# Mutating a nanobody against a Bacteroidales thioesterase-like protein

An arginine stands out on one loop of the target, a fluoroacetyl-CoA-specific thioesterase-like domain-containing protein from Bacteroidales. It offers a binder both a charged tip to pair with and a long hydrocarbon stem to lean against.

Target sequence: MEELKIGMKNRSEMTVTDETTAIRYDSGALPVFSTPAMLALMEGASWHLVKNVSGQDTVGTLVNIEHLRACKVGTKVWAEAELTAIEGRKLSFNVTACDDKGVIGKGYHERFIVDPERFMGKL

Starting nanobody (VHH): EVQLVESGGGLVQPGRSLTLSCAASGFTFRRYEMGWYRQAPGKQRELVAAIEDDYIEYADSVKGRFTISRDNAKNSIYLQMNSLRPEDTALYYCAAVQVSDEFKDYWGQGTQVTVSS

Predicted complex (target, then binder):
């Protein structure tokens, strides 16, 4: 396991399916890639970055994203997370989602490093 | 107004000891994980020690040499630093973190520790 460093990046990808549309998520009435599913892809890129590098677990604490362009079912999409700040247990990320035509979403994400047992034990 | 005020930093010779203190105000102290972090020039800020209830965590580089303690009656934490090395030279920060009720963190201004002959 390695130390986390600002500038590290990770990428997650998927293909939009009927399971990831706004209709399925009840986040809209159109069969397009849902904003919640795009956010999940961005969070996935972020937490796997941390888990793969340092082995640490994290929880998401803030999202501030823009969904800039719609995608239909069948579109291949990906998200990239870049670690931009480390402040004790708080980690900050830039997140960007794209398809083959360019950016479909972007924003900012924060996560906190936690010990899973201690975190779950306080709920 | 939240305040975390560190003290006790200074210049010390290798092998000597130093005690850092952090006095906290402006929040419900006993509900926060308290910790010491440090940042050397050109490096990222790193955890030194954290304490919450009976849970204590140390960075591997300081285990056996440093001891964190907490006095809830005085809203304070301390870091006893023994067997100091040049590699311990850094700006030491006190921090308060909560992620269960609120997602908050607070930081002090830091106190400089320099270990040099």
């Amino acid at each position: 396991m390695e130390e986390l460093k600002i500038g590290m990046k990770n990428r997650s990808e998927m293909t939009v399916t009927d399971e990831t549309t706004a209709i399925r998520y009840d986040s809209g009435a159109l069969p397009v890639f849902s904003t919640p599913a795009m956010l999940a892809l961005m969070e996935g890129a972020s937490w796997h970055l941390v888990k793969n590098v340092s082995g640490q677990d994290t929880v998401g604490t803030l999202v501030n994203i823009e969904h800039l362009r719609a995608c239909k079912v069948g579109t291949k999409v990906w998200a990239e997370a870049e670690l931009t700040a480390i402040e004790g247990r708080k980690l900050s990320f830039n997140v960007t989602a794209c398809d083959d035509k360019g950016v479909i979403g972007k924003g900012y994400h924060e996560r906190f490093i936690v010990d899973p047992e201690r975190f779950m034990g306080k709920l | 107004e939240v305040q975390l005020v560190e003290s006790g930093g200074g210049l010390v010779q290798p092998g000597r000891s130093l005690t850092l203190s952090c006095a906290a105000s402006g929040f419900t102290f006993r509900r926060y994980e308290m910790g010491w972090y440090r940042q050397a020039p050109g490096k990222q800020r790193e955890l030194v020690a954290a304490i919450e209830d009976d849970y204590i965590e140390y960075a591997d580089s300081v285990k056996g040499r440093f001891t964190i303690s907490r006095d809830n009656a005085k809203n304070s934490i301390y870091l006893q630093m023994n067997s100091l090395r040049p590699e311990d030279t850094a700006l030491y920060y006190c921090a308060a973190v909560q992620v269960s009720d609120e997602f908050k963190d607070y930081w002090g201004q830091g106190t400089q520790v320099t270990v040099s002959s």

All structures and binding effects here are computed, so experiments could tell a different story. Residues are numbered sequentially along each chain, without an antibody scheme.

The arginine is R89, and it starts out in salt bridges with the binder's E33 and E57. Around it, the target presents G88 in the same loop, K90 and F112 on strands, and R118, F119 and K122 on a helix. Each step makes one mutation in the parent sequence, meaning the best design so far.

## Step 1: V97→F

The V97→F variant is predicted to bind more strongly than the parent sequence. In CDR3, the third binding loop, valine rests against the target's F112, whereas phenylalanine lies against G88 and R89. Glycine leaves the backbone accessible, which may suit a flat ring. The binder's F103 also gains contact with the target's F119, while E33 stops packing against R89. F97 is carried forward.

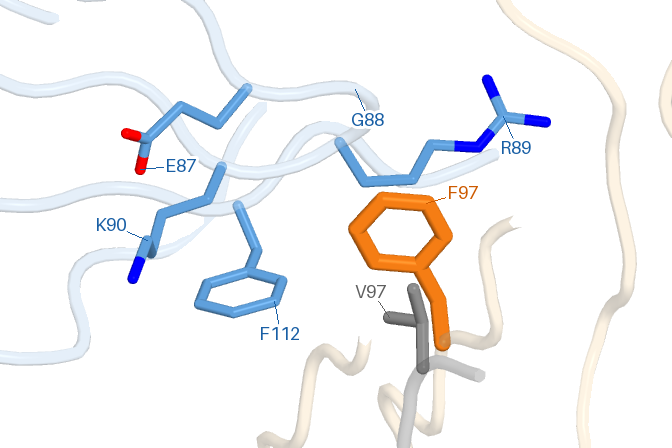
V97→F beside target residues G88, R89 and F112, with the old side chain gray, the new one orange and the target's residues blue. The close-ups each come from a single predicted structure, whose polar contacts are dashed; the description keeps to bonds found in a majority of the models.

## Step 2: E57→Y

With E57→Y in place, predicted binding falls sharply. This CDR2 glutamate pairs with the target's R89, and tyrosine replaces its charge with a bulky neutral ring. The variant has no reliable pose, so the missing salt bridge is only a likely explanation. E57 stays.

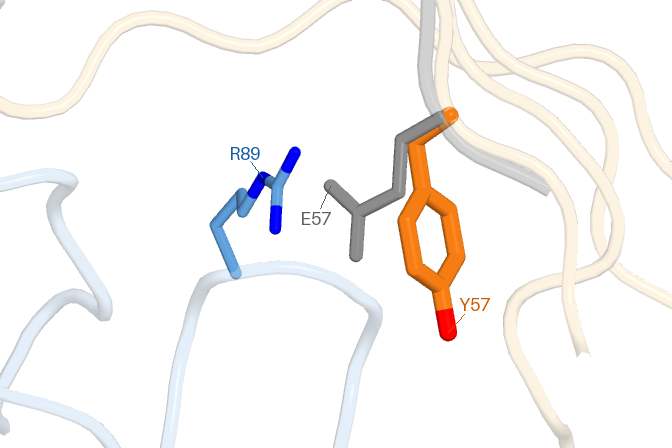
E57→Y near the target's R89, with the variant laid onto the earlier design's pose.

## Step 3: V99→M

Owing to V99→M, the modelled complex strengthens. Valine at this CDR3 position touches the target's F112, and methionine keeps that contact while also reaching R89. Its longer, flexible chain probably fits along both the aromatic ring and the arginine's stem. M99 joins the parent sequence.

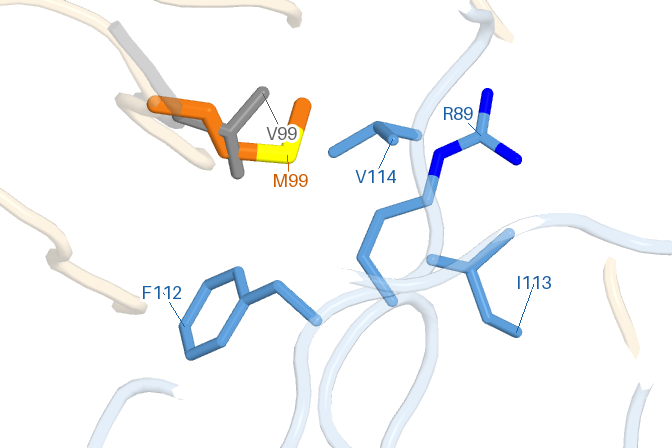
V99→M with target residues R89, F112, I113 and V114.

## Step 4: F103→L

When introduced into this binder, F103→L is predicted to impair binding. The CDR3 phenylalanine covers the target's V59, T61, F112 and F119, and leucine lets go of V59. The binder's M99 also trades F112 for R118 and F119, and its D105 loses packing against K90. The broader ring seems to fill this largely nonpolar patch better, and F103 is kept.

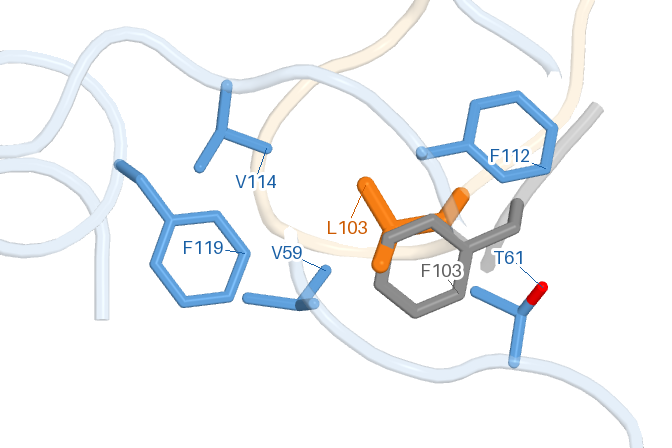
F103→L with target residues V59, T61, F112 and F119.

## Step 5: F97→S

The bottom line on F97→S is poorer predicted binding. Small, polar serine gives up the ring's contacts with the target's G88 and R89 and finds no lasting replacement. The binder's D105 also loses its salt bridge and packing with K90, suggesting that the ring helps position the rest of CDR3. F97 remains.

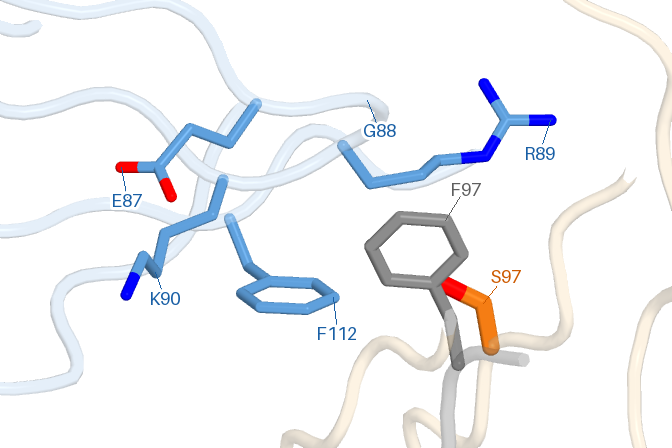
F97→S with target residues G88, R89 and K90.

## Step 6: F97→W

In the prediction, the F97→W variant binds far less strongly than the parent sequence. Tryptophan still meets the target's R89 but leaves G88. R89 loses its salbridge partner E33 and its contact with M99, and the binder's Q44 leaves the target's K5. New contacts from M99 and S100 to the target's F119 do not compensate. The larger ring may unsettle the fit around the loop, and the mutation is dropped.

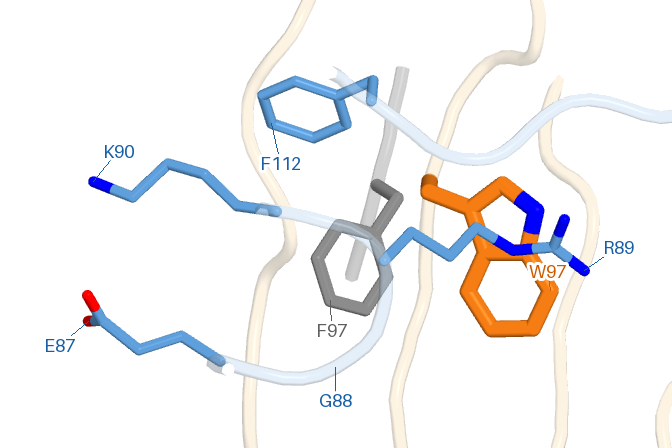
F97→W with target residues G88, R89 and F112.

## Step 7: F97→L

With F97→L in place, computed binding drops steeply. Leucine is hydrophobic but lacks the flat face that phenylalanine lays against the target's G88 and R89. No dependable structure emerges, so contacts cannot explain why it fares worse than serine. Taken together, the variants suggest that this position is sensitive to exact shape. F97 is retained.

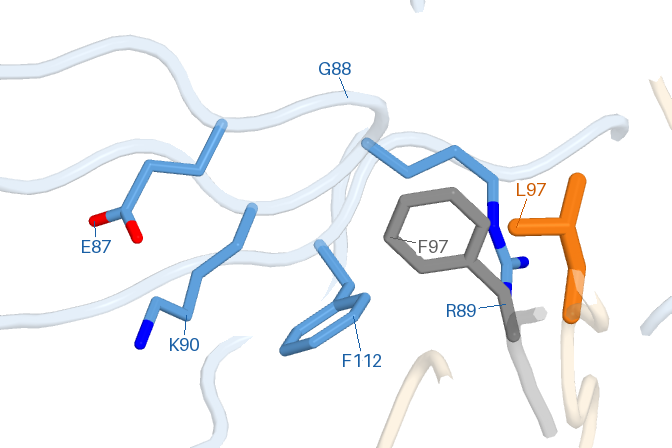
F97→L with target residues G88, R89 and F112.

## Step 8: E33→Y

Owing to E33→Y, the complex is expected to weaken greatly. In the parent sequence, this CDR1 glutamate forms salt bridges with the target's R89 and R118, spanning loop and helix. The variant cannot be placed with confidence, but a neutral ring is plausibly a poor substitute for an acid between arginines. E33 stays.

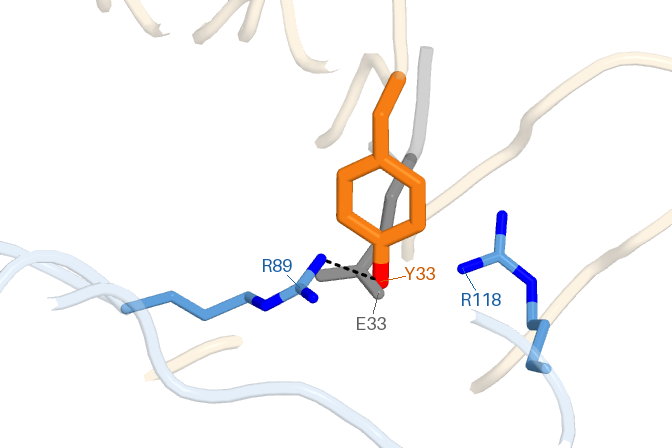
E33→Y with target residues R89 and R118.

## Step 9: K104→W

Introducing K104→W severely impairs predicted binding. This CDR3 lysine only grazes the target's F112, and the variant yields no trustworthy pose, so the contacts leave the loss unexplained. A large aromatic group might change how the binder's loop folds. The parent sequence keeps K104.

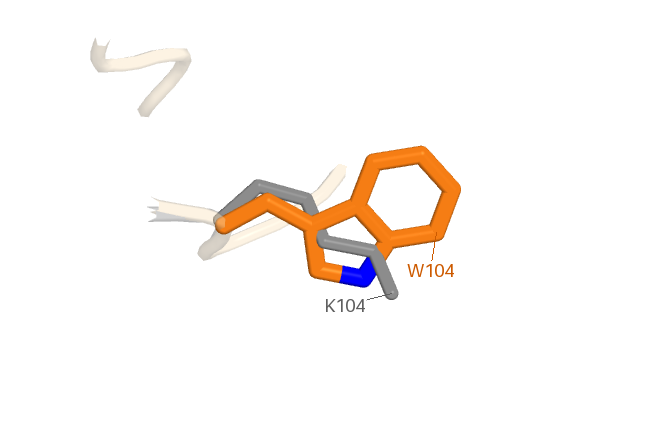
K104→W, with no target residue near enough to be drawn.

## Step 10: E33→D

The bottom line on E33→D is much poorer predicted binding. Aspartate preserves the charge that pairs with the target's R89 and R118, but it is one carbon shorter. The variant's placement is uncertain, although this result and the tyrosine result together suggest that both charge and reach matter. E33 is kept.

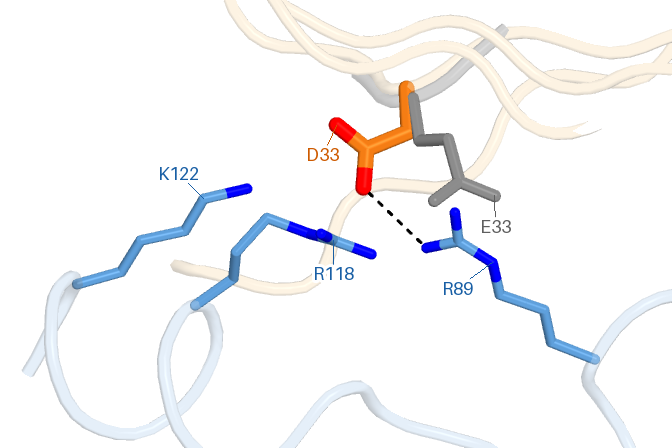
E33→D with target residues R89, R118 and K122.

## Step 11: E52→I

The E52→I variant is predicted to bind far more weakly than the parent sequence. From CDR2, glutamate forms salt bridges with R118 and K122 on the target's helix. Isoleucine cannot pair with either, which probably accounts for the loss, though there is no convincing pose to inspect. E52 remains.

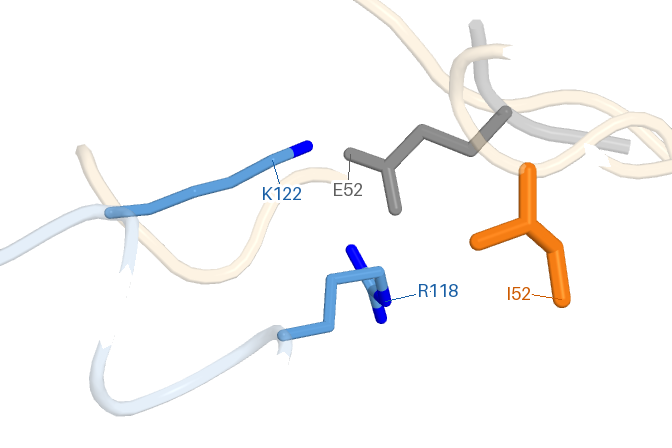
E52→I with target residues R118 and K122.

## Step 12: D105→E

With D105→E in place, modelled binding falls. The CDR3 aspartate packs and pairs with the target's K90 but sits near the similarly charged E87. Glutamate keeps the K90 interactions and avoids E87, which looks helpful locally. However, the binder's M99 loses contact with R89, so the extra length may shift CDR3. D105 stays.

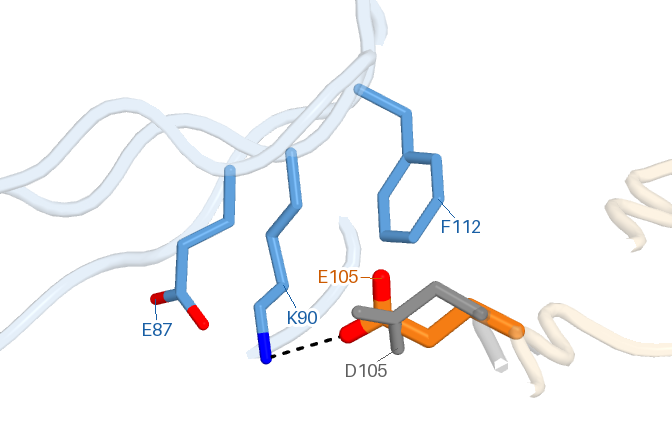
D105→E with target residues E87, K90 and F112.

## Step 13: D105→L

After D105→L, the complex is predicted to stay about as strong as before. Leucine gives up the target's K90, escapes the repulsion from E87 and settles against F112. Elsewhere in the binder, E33 gains packing against R89, F97 leaves G88, and M99 exchanges R89 and F112 for F119. Gains and losses appear to cancel, suggesting that the K90 salt bridge is replaceable. The parent sequence is unchanged.

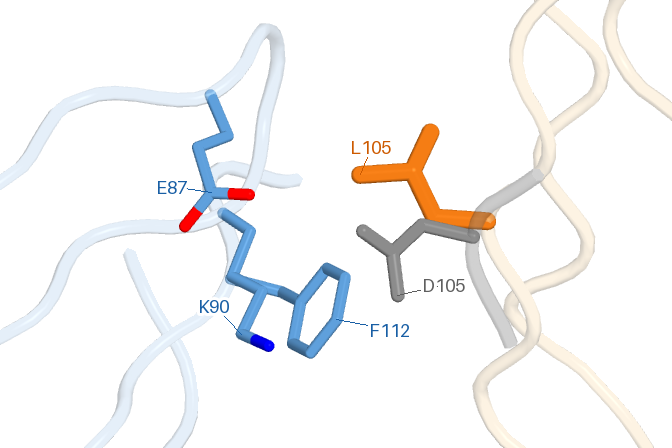
D105→L with target residues E87, K90 and F112.

## Step 14: Q98→L

When introduced into this binder, Q98→L improves predicted binding. Glutamine and leucine alike only brush the target's F112, so direct contacts do not explain the gain. Lying between F97 and M99, leucine may favor a CDR3 shape that presents those neighbors well. L98 is carried forward.

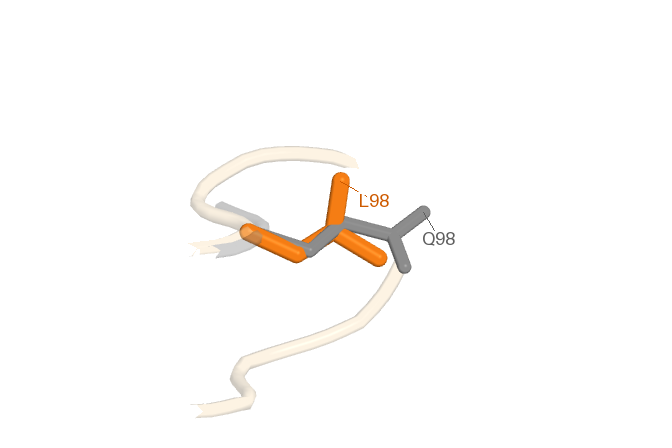
Q98→L, with no target residue close enough to be drawn.

## Step 15: M99→V

The bottom line on M99→V is far poorer computed binding. Methionine now touches the target's R89, F112 and V114, whereas valine reaches only F112. The binder's E33 also loses its salt bridge to R118. This agrees with step 3, now with L98 present: the short, branched side chain seems unable to span the patch. M99 is retained.

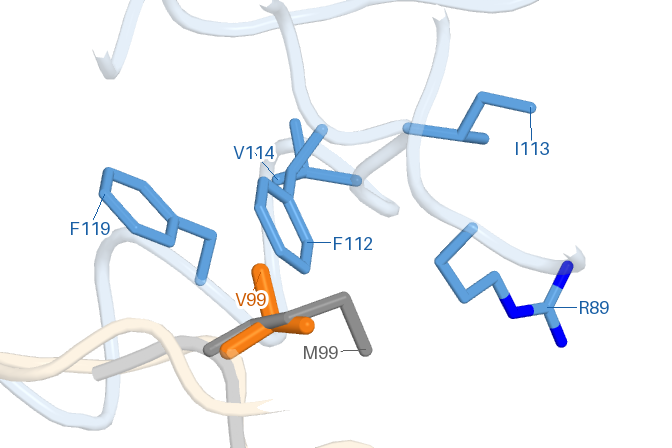
M99→V with target residues R89, F112 and V114.

## Step 16: M99→R

The M99→R variant is expected to bind much less strongly than the parent sequence. Arginine has ample length, but it would bring positive charge close to the target's R89 and the nonpolar F112 and V114. That mismatch is an inference, since the variant has no well-defined pose. M99 stays.

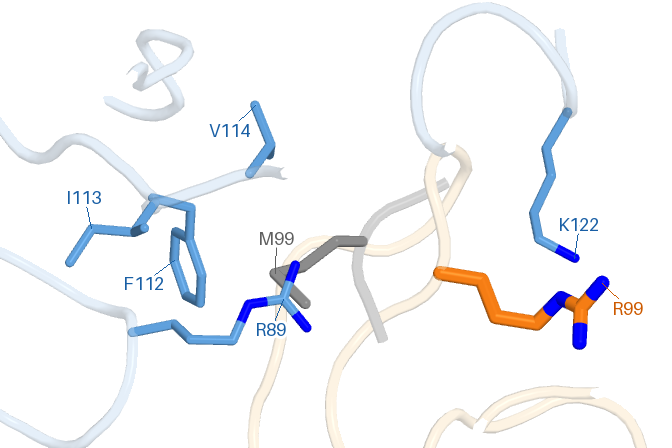
M99→R with target residues R89, F112, V114 and K122.

## V97→F, Q98→L and V99→M together

The best design overall is the one from step 14, carrying V97→F, Q98→L and V99→M. It is predicted to bind far better than the starting nanobody, with moderate confidence in the modelled interface.

Final sequence: EVQLVESGGGLVQPGRSLTLSCAASGFTFRRYEMGWYRQAPGKQRELVAAIEDDYIEYADSVKGRFTISRDNAKNSIYLQMNSLRPEDTALYYCAAFLMSDEFKDYWGQGTQVTVSS

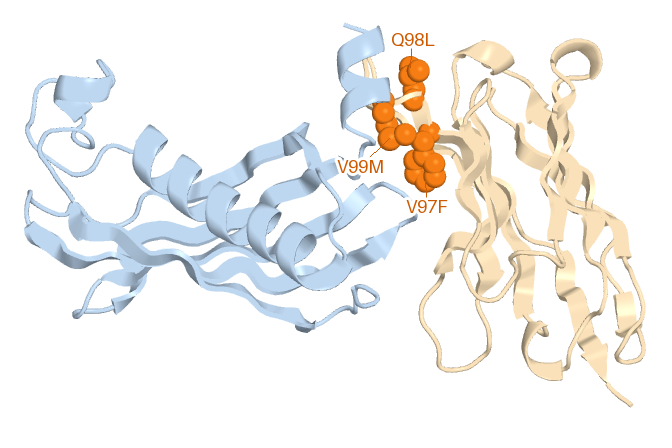
The whole final complex, with the target pale blue, the binder pale orange and the side chains that differ from the start as orange spheres.

## What this target wants from a binder

The predictions favor glutamates facing the target's basic residues: E33 toward R89 and R118, E52 toward R118 and K122, and E57 toward R89. Every replacement tried at these positions is very costly, even aspartate at 33.

In CDR3, they favor closely fitted hydrophobic side chains. These are phenylalanine at 97 against the target's G88 and R89, methionine at 99 across R89, F112 and V114, and phenylalanine at 103 over V59, T61, F112 and F119. Leucine at 98 helps despite scant contact, while position 105 accepts aspartate or leucine more readily than glutamate. The binder's Y37, Q44, Y55, S100 and W107 also touch the target, but their preferences are untested.

The predictions argue against making 97 larger or smaller than phenylalanine, shortening 99 or giving it a positive charge, removing the ring at 103, and putting tryptophan at 104. Above all, they favor a binder that meets R89 with acids at its charge and well-shaped nonpolar groups alongside.